Designing a nanobody against Alba

The target is the DNA/RNA-binding protein Alba from Thermoprotei.

Target sequence: MSMEESRITIGNKPILDYIVSIAILFNQGVKRIVIRGKGDNISKAVAVYNAIKERMGDAVKLSDVRIGSENRKGKLTSFIEIVIERIM

Starting nanobody, numbered sequentially along the chain: QVQLVESGGGLVQAGDSLTLSCAASGRTSGVVQVGWFRQHPGKEREFVASILLVFNETYYADSVKGRFTISRDDVKNMVYLQMNSLKPEDTAVYYCAARVYSLETGSLPPYGYWGQGTQVTVSS

Co-folded model of the target and the binder:
């Protein structure tokens, strides 16, 4: 599949912009989306997931949650990756 | 690539109703949100109402809640603003605007396509 998986990294845009982007990617045929949040954006990544789940319900499945930390340029930064899949 | 044309403005009396129309043409498949904005004489453009097409969700400025209703007709590529209980302070040029998802940048830019506006005048 040319669009098997896509990643959305959470930044300063409004939550609404992220959930619209997710819906569009699913409508374009993407099967799986990784919502990634780092540091201060971890809680926002969860909020984006909650907002998309509220709107799409059973049309989307939470297939994985990954948590951890990464060391970049000597700085340890926590992250979350929330993996969702389009059903049907 | 998207063209928007407003219609339905005019002169009405306080308490009257009026329906504005926004006709979209061109490459409309990427339009994800349509909004109505208004500009009072000597003032900056202000938000009135919008509809987020992908989720059929509507949003209103506090000043128009309960009086204005935004709706759409996807077959005709039309978005409407039903304005009830009009007041003189609703007098403004009304613009429709669209946000189009950019597949090239993978992003949703701010409102980038605007109509030329339609005048609404509400006399007391």

Nothing here is tested at the bench: all structures and effects on binding are a model's predictions.

1. What happens when the nanobody takes histidine in place of Val54, aspartate in place of Tyr59, tryptophan in place of Ser107 and tyrosine in place of Leu108? Prediction: It falls far behind, with no reliable bound structure. In the parent sequence, the best design so far, Val54 rests on the target's Ala23 and Leu108 on its Asp17 and Val20. Larger rings may fit poorly there.

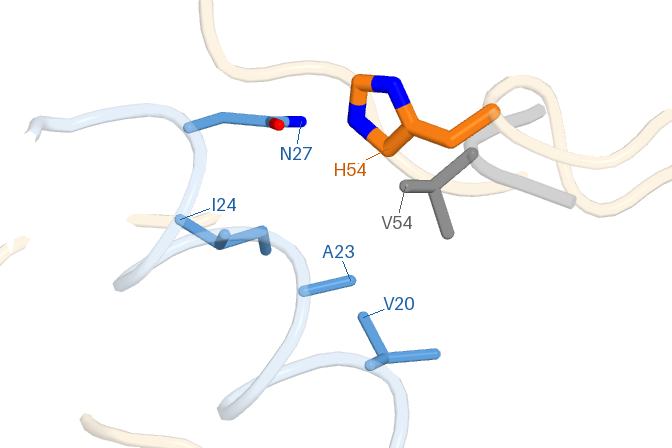
Histidine in place of Val54, overlaid on the parent's pose near target Ala23 and Ile24, with the old side chain gray, the new orange and target residues blue. These views use one predicted model apiece and draw its polar contacts as dashes; the text counts only contacts that most of the models share.

2. How about leucine in place of Phe55 and valine in place of Leu108? Prediction: This is a poorer predicted binder, and its placement is uncertain. The parent's Phe55, in CDR2, covers the target's Ile19, Ala23, Ile52 and Arg55. Both replacements are smaller and may leave hydrophobic surface uncovered.

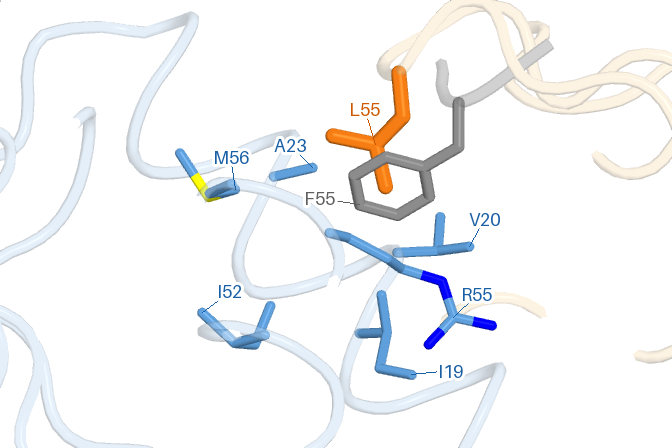
Leucine in place of Phe55, near target Ile19, Ala23, Ile52 and Arg55.

3. What follows from isoleucine in place of Val54 and leucine in place of Glu104? Prediction: The design comes out about level. Ile54 keeps the target's Ala23 and also reaches its Ile24, while position 104 makes no lasting contact either way. The extra packing brings this pair no clear benefit.

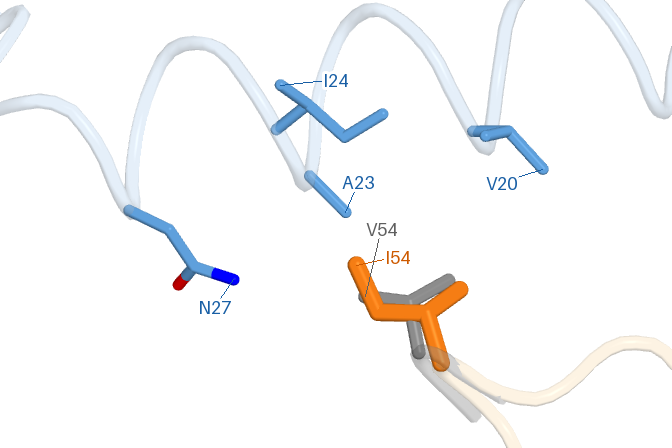
Isoleucine in place of Val54, near target Ala23 and Ile24.

4. Suppose we put leucine in place of Val32, serine in place of Leu52, asparagine in place of Phe55 and phenylalanine in place of Leu108? Prediction: The combination is computed to be highly unfavorable, with no dependable pose. The parent's Val32 lies against target Val20 and Ile24, and its Leu52 against target Leu16 and Val20. Small polar groups at 52 and 55 probably suit this oily surface badly.

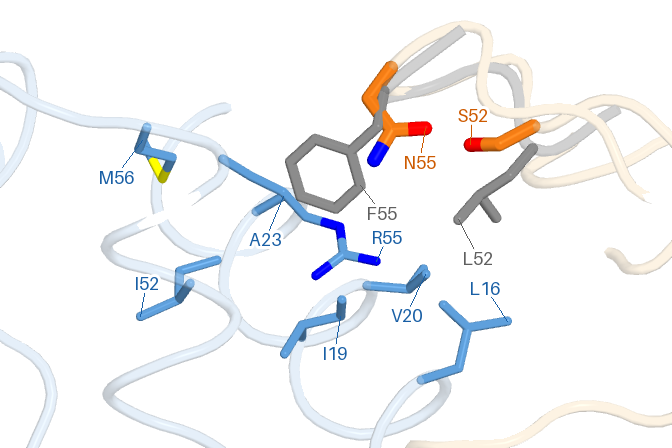
Asparagine in place of Phe55 and serine in place of Leu52, overlaid on the parent's pose near target Leu16, Val20 and Ala23.

5. What about isoleucine in place of Val54 with asparagine in place of Pro109? Prediction: This is a better predicted binder and becomes the parent sequence. Ile54 again spans target Ala23 and Ile24, while neither residue at 109 holds a contact. Given step 3, isoleucine cannot take sole credit; removing proline may let CDR3 settle differently.

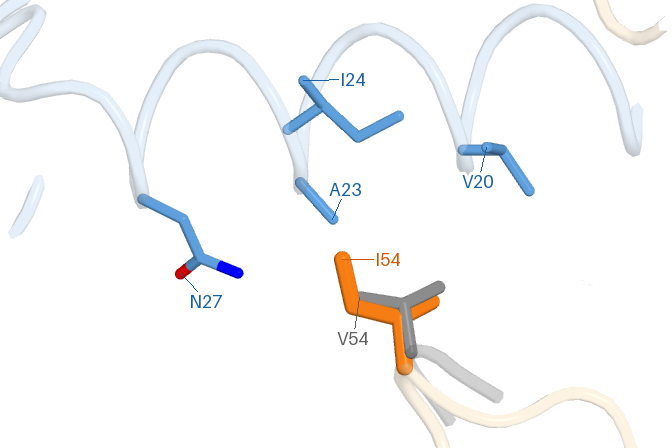
Isoleucine in place of Val54, beside target Val20, Ala23, Ile24 and Asn27.

6. What do leucine in place of Phe55 and lysine in place of Ser107 do? Prediction: The variant is inferior by the score. Leu55 retains only target Ala23, giving up Ile19, Ile52 and Arg55, and Lys107 loses serine's contact with target Lys13, perhaps through charge repulsion. Ile54 newly reaches target Asn27, evidently too little compensation.

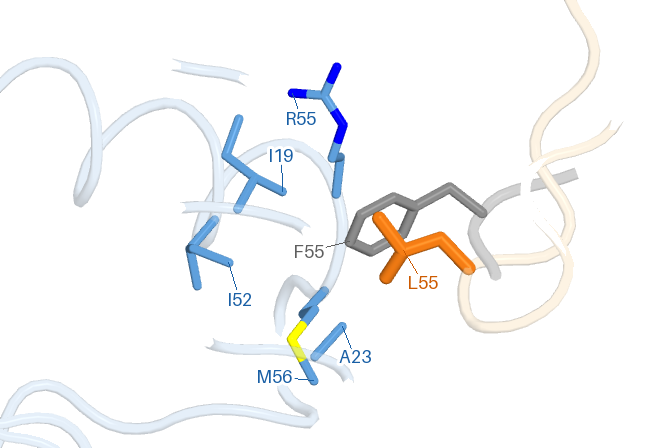
Leucine in place of Phe55, near target Ile19, Ala23 and Ile52.

7. And glutamine in place of both Thr105 and Gly106? Prediction: Computed binding is essentially unchanged. Position 105 loses a faint contact with target Lys13, and 106 trades its backbone hydrogen bond to that lysine for a hydrogen bond to target Ser6. One polar link may offset the other.

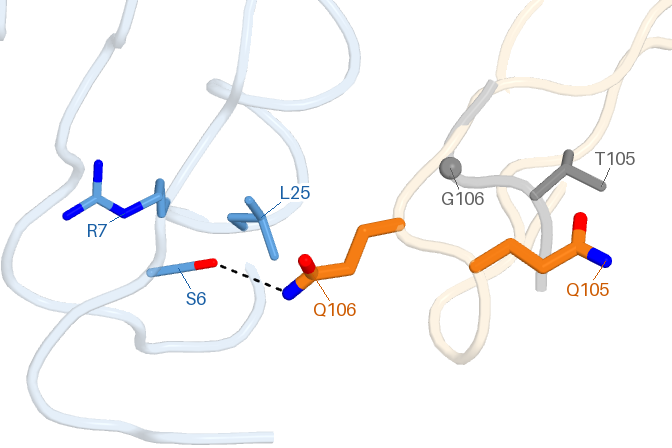
Glutamine in place of Gly106 and Thr105, near target Ser6 and Arg7.

8. How do proline in place of Gly106 and methionine in place of Leu108 fare? Prediction: They come out behind. Met108 lies against target Asp17 and Val20, where this parent's leucine only grazes Asp17, but the backbone hydrogen bond from 106 to target Lys13 disappears. Proline's rigid ring may distort the loop.

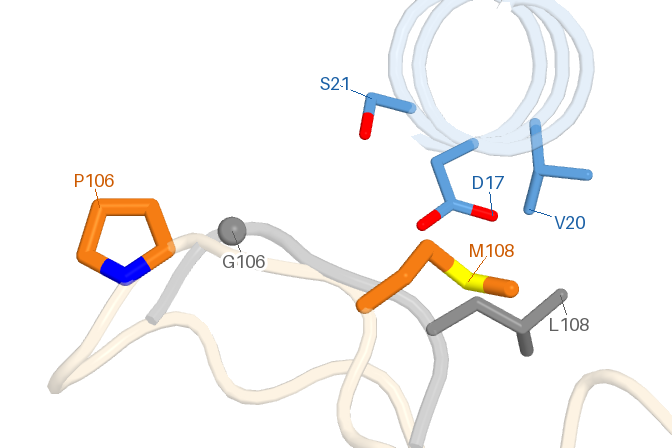
Methionine in place of Leu108 and proline in place of Gly106, near target Asp17, Val20 and Ser21.

9. What of histidine in place of Phe55 and threonine in place of Ser107? Prediction: This is a much poorer predicted binder that the model cannot place reliably. Histidine keeps a ring, but a smaller, more polar one, probably ill suited to target Ile19 and Ile52. Threonine's branch might also crowd target Lys13.

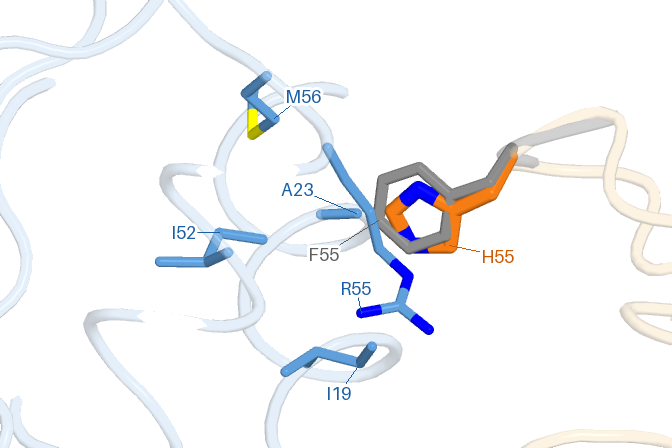
Histidine in place of Phe55, overlaid on the parent's pose near target Ile19, Ala23 and Ile52.

10. What if glutamine in place of Phe55 accompanies threonine in place of Ser107? Prediction: Again the design trails badly, without a trustworthy pose. An amide is an unlikely match for phenylalanine's hydrophobic patch, although the threonine shared with step 9 could contribute to both results.

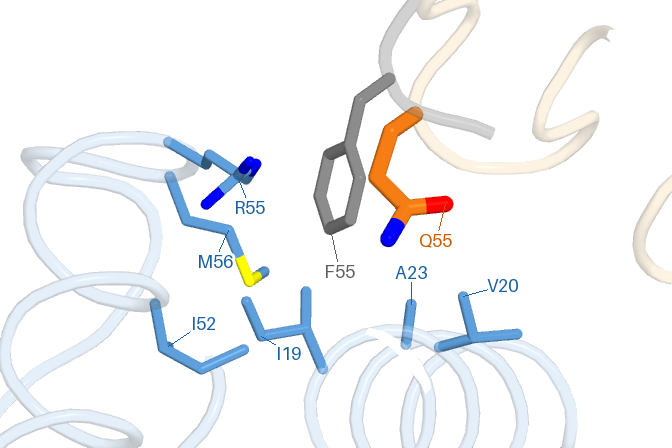
Glutamine in place of Phe55, near target Ile19, Ile52 and Arg55.

11. What comes of leucine in place of Tyr101 and valine in place of Leu108? Prediction: The pair is computed to be unfavorable. Tyr101 lies over target Ser21 and Ile24 and hydrogen-bonds to the serine; leucine, with no hydroxyl, keeps only Ile24. Val108 settles against target Asp17 and Val20, apparently without making up the loss.

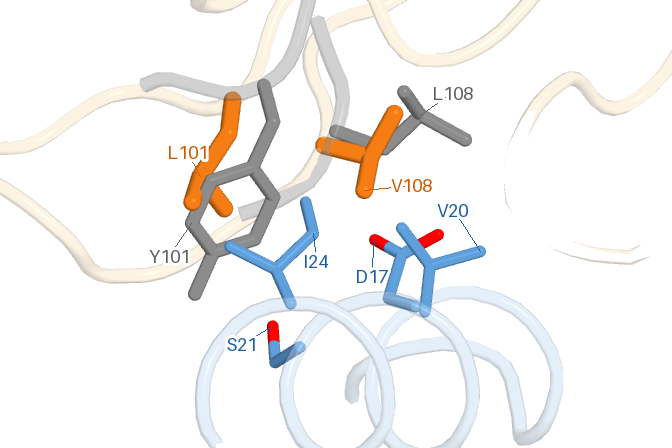
Leucine in place of Tyr101 and valine in place of Leu108, near target Val20, Ser21 and Ile24.

12. How about isoleucine in place of Arg99 and tyrosine in place of Leu103? Prediction: The result is far inferior by the score, and its pose is unresolved. The parent's Arg99 only brushes target Asp17, and its Leu103 target Gln28. Such light contacts explain little, though arginine's charge or the shape of CDR3 may matter.

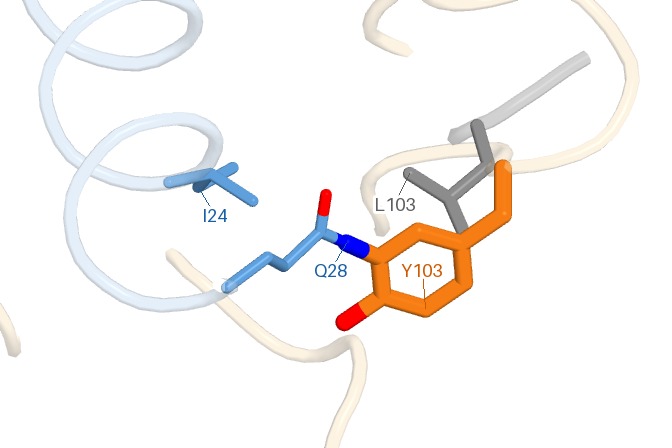
Tyrosine in place of Leu103, near target Ile24 and Gln28.

13. Suppose we put asparagine in place of Ser102 and proline in place of Leu103? Prediction: This is a far better predicted binder and becomes the parent sequence. Neither new residue holds a target contact, and the light touch on target Gln28 goes, yet the nanobody's Leu108 now reaches target Leu16. The pair may set CDR3 in a more suitable shape.

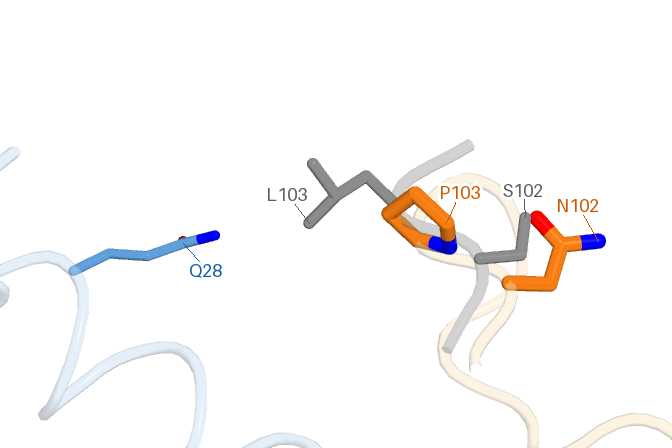
Proline in place of Leu103 and asparagine in place of Ser102, near target Gln28.

14. What happens with arginine in place of Tyr59, leucine in place of Glu104, glutamate in place of Gly106 and aspartate in place of Gly112? Prediction: The design comes out ahead, and all four changes carry forward. Position 106 keeps its backbone hydrogen bond to target Lys13 but loses one to target Ser21. The other three make no lasting contact, and the nanobody's Glu57 stops packing against target Arg55. These contacts do not explain the gain, though glutamate may complement the lysine's charge.

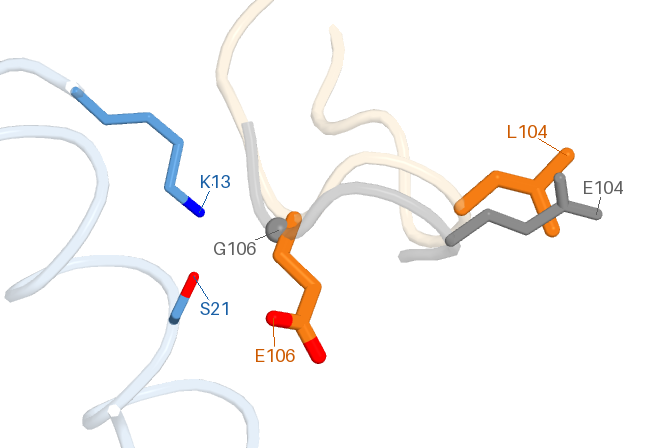
Glutamate in place of Gly106 and leucine in place of Glu104, near target Lys13 and Ser21.

15. What follows from glycine in place of Ile54 and lysine in place of Glu106? Prediction: The changes are computed to be strongly unfavorable. Glycine, lacking a side chain, abandons target Ala23 and Ile24. Lys106 makes backbone hydrogen bonds to target Lys13 and Ser21, but brings like charges together. Lost packing and repulsion are both plausible causes.

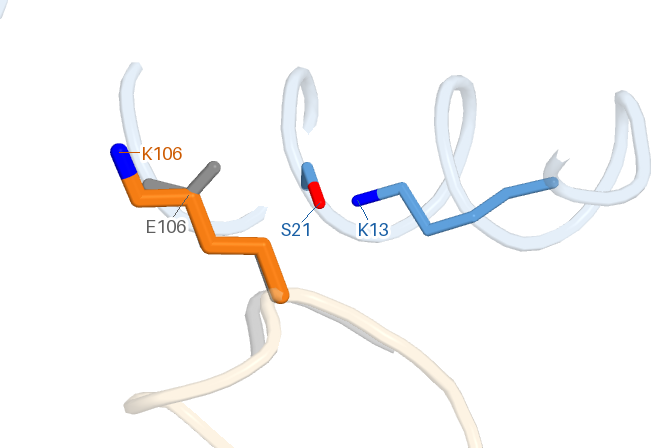
Lysine in place of Glu106, near target Lys13 and Ser21.

16. What about tyrosine in place of Leu52, lysine in place of Arg99, threonine in place of Tyr101 and aspartate in place of Ser107? Prediction: The variant falls far behind, with no credible complex. Threonine probably cannot match Tyr101's reach across target Val20, Ser21 and Ile24. Tyr52 could crowd target Leu16, and Asp107 could repel target Asp17.

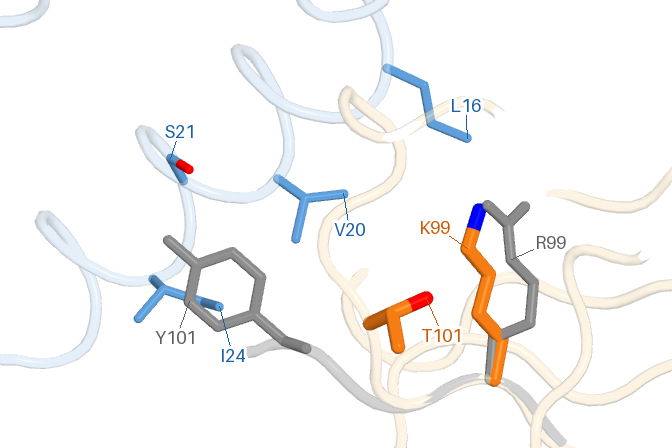
Threonine in place of Tyr101 and lysine in place of Arg99, overlaid on the parent's pose near target Leu16, Ser21 and Ile24.

17. How do glutamine in place of Phe55 and histidine in place of Leu108 fare? Prediction: They give a much poorer predicted binder of uncertain placement. The parent's Leu108 now covers target Leu16, Asp17 and Val20, with a backbone hydrogen bond to Asp17. Making both it and Phe55 polar probably undermines two hydrophobic anchors.

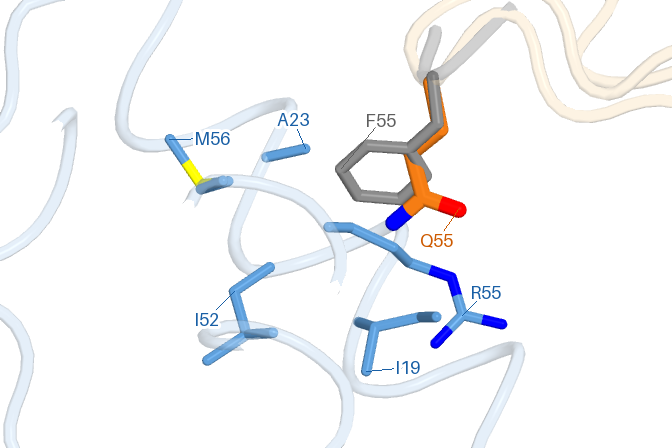
Glutamine in place of Phe55, overlaid on the parent's pose near target Ile19, Ala23 and Ile52.

18. What of valine in place of Ile54, tyrosine in place of Arg59, aspartate in place of Thr105 and glycine in place of Glu106? Prediction: This design is far inferior by the score. Both backbone hydrogen bonds from 105 and 106 to target Lys13 vanish, as does Tyr101's bond to target Ser21, and Leu108 leaves target Leu16. Val54 trades target Ile24 for Val20, which the nanobody's Val32 and Leu52 also regain, but this apparently cannot offset the loosening of CDR3.

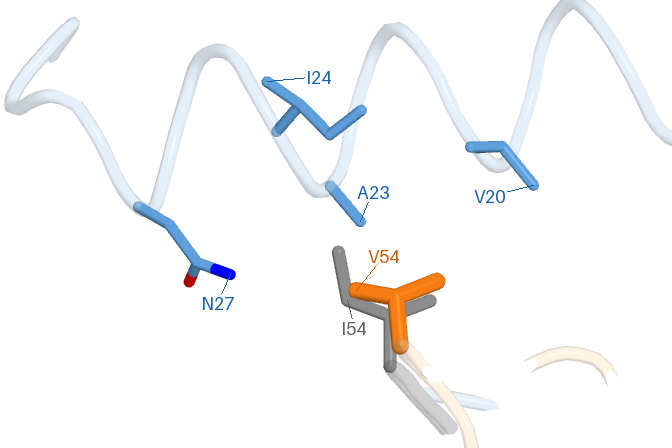
Valine in place of Ile54, near target Val20, Ala23 and Ile24.

The best design comes from step 14 and combines the changes of steps 5, 13 and 14. It is a far better predicted binder than the start, with a confidently modelled interface.

Final sequence: QVQLVESGGGLVQAGDSLTLSCAASGRTSGVVQVGWFRQHPGKEREFVASILLIFNETRYADSVKGRFTISRDDVKNMVYLQMNSLKPEDTAVYYCAARVYNPLTESLNPYDYWGQGTQVTVSS

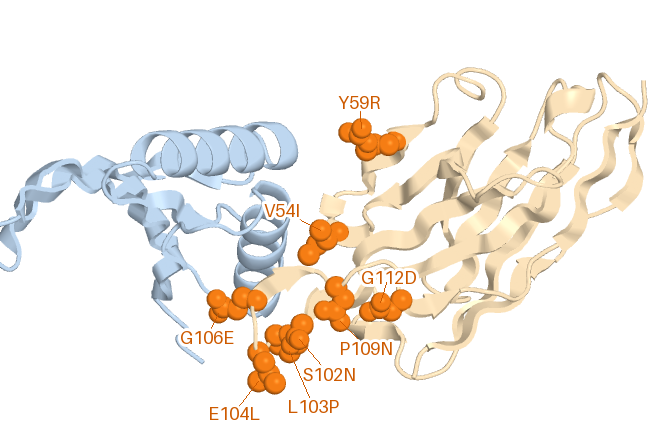
The final complex, with the target pale blue, the nanobody pale orange and side chains that differ from the start as orange spheres.

What does Alba want from a binder? The predictions favor hydrophobic cover for its helical surface: Phe55 over target Ile19, Ala23, Ile52 and Arg55, Ile54 over target Ala23 and Ile24, Leu52 on target Leu16, and Leu108 across target Leu16, Asp17 and Val20. Tyr101 supplies both a broad ring and a hydrogen bond to target Ser21. Around these, Glu57 forms a salt bridge with target Arg55, while Thr105 and Glu106 make backbone hydrogen bonds to target Lys13, in a loop perhaps shaped by Asn102 and Pro103.

Although no change is tested alone, the predictions argue against smaller or polar residues at 55, rings at 108, shortening Tyr101, glycine at 54, and lysine at 106 or 107 near the target's Lys13.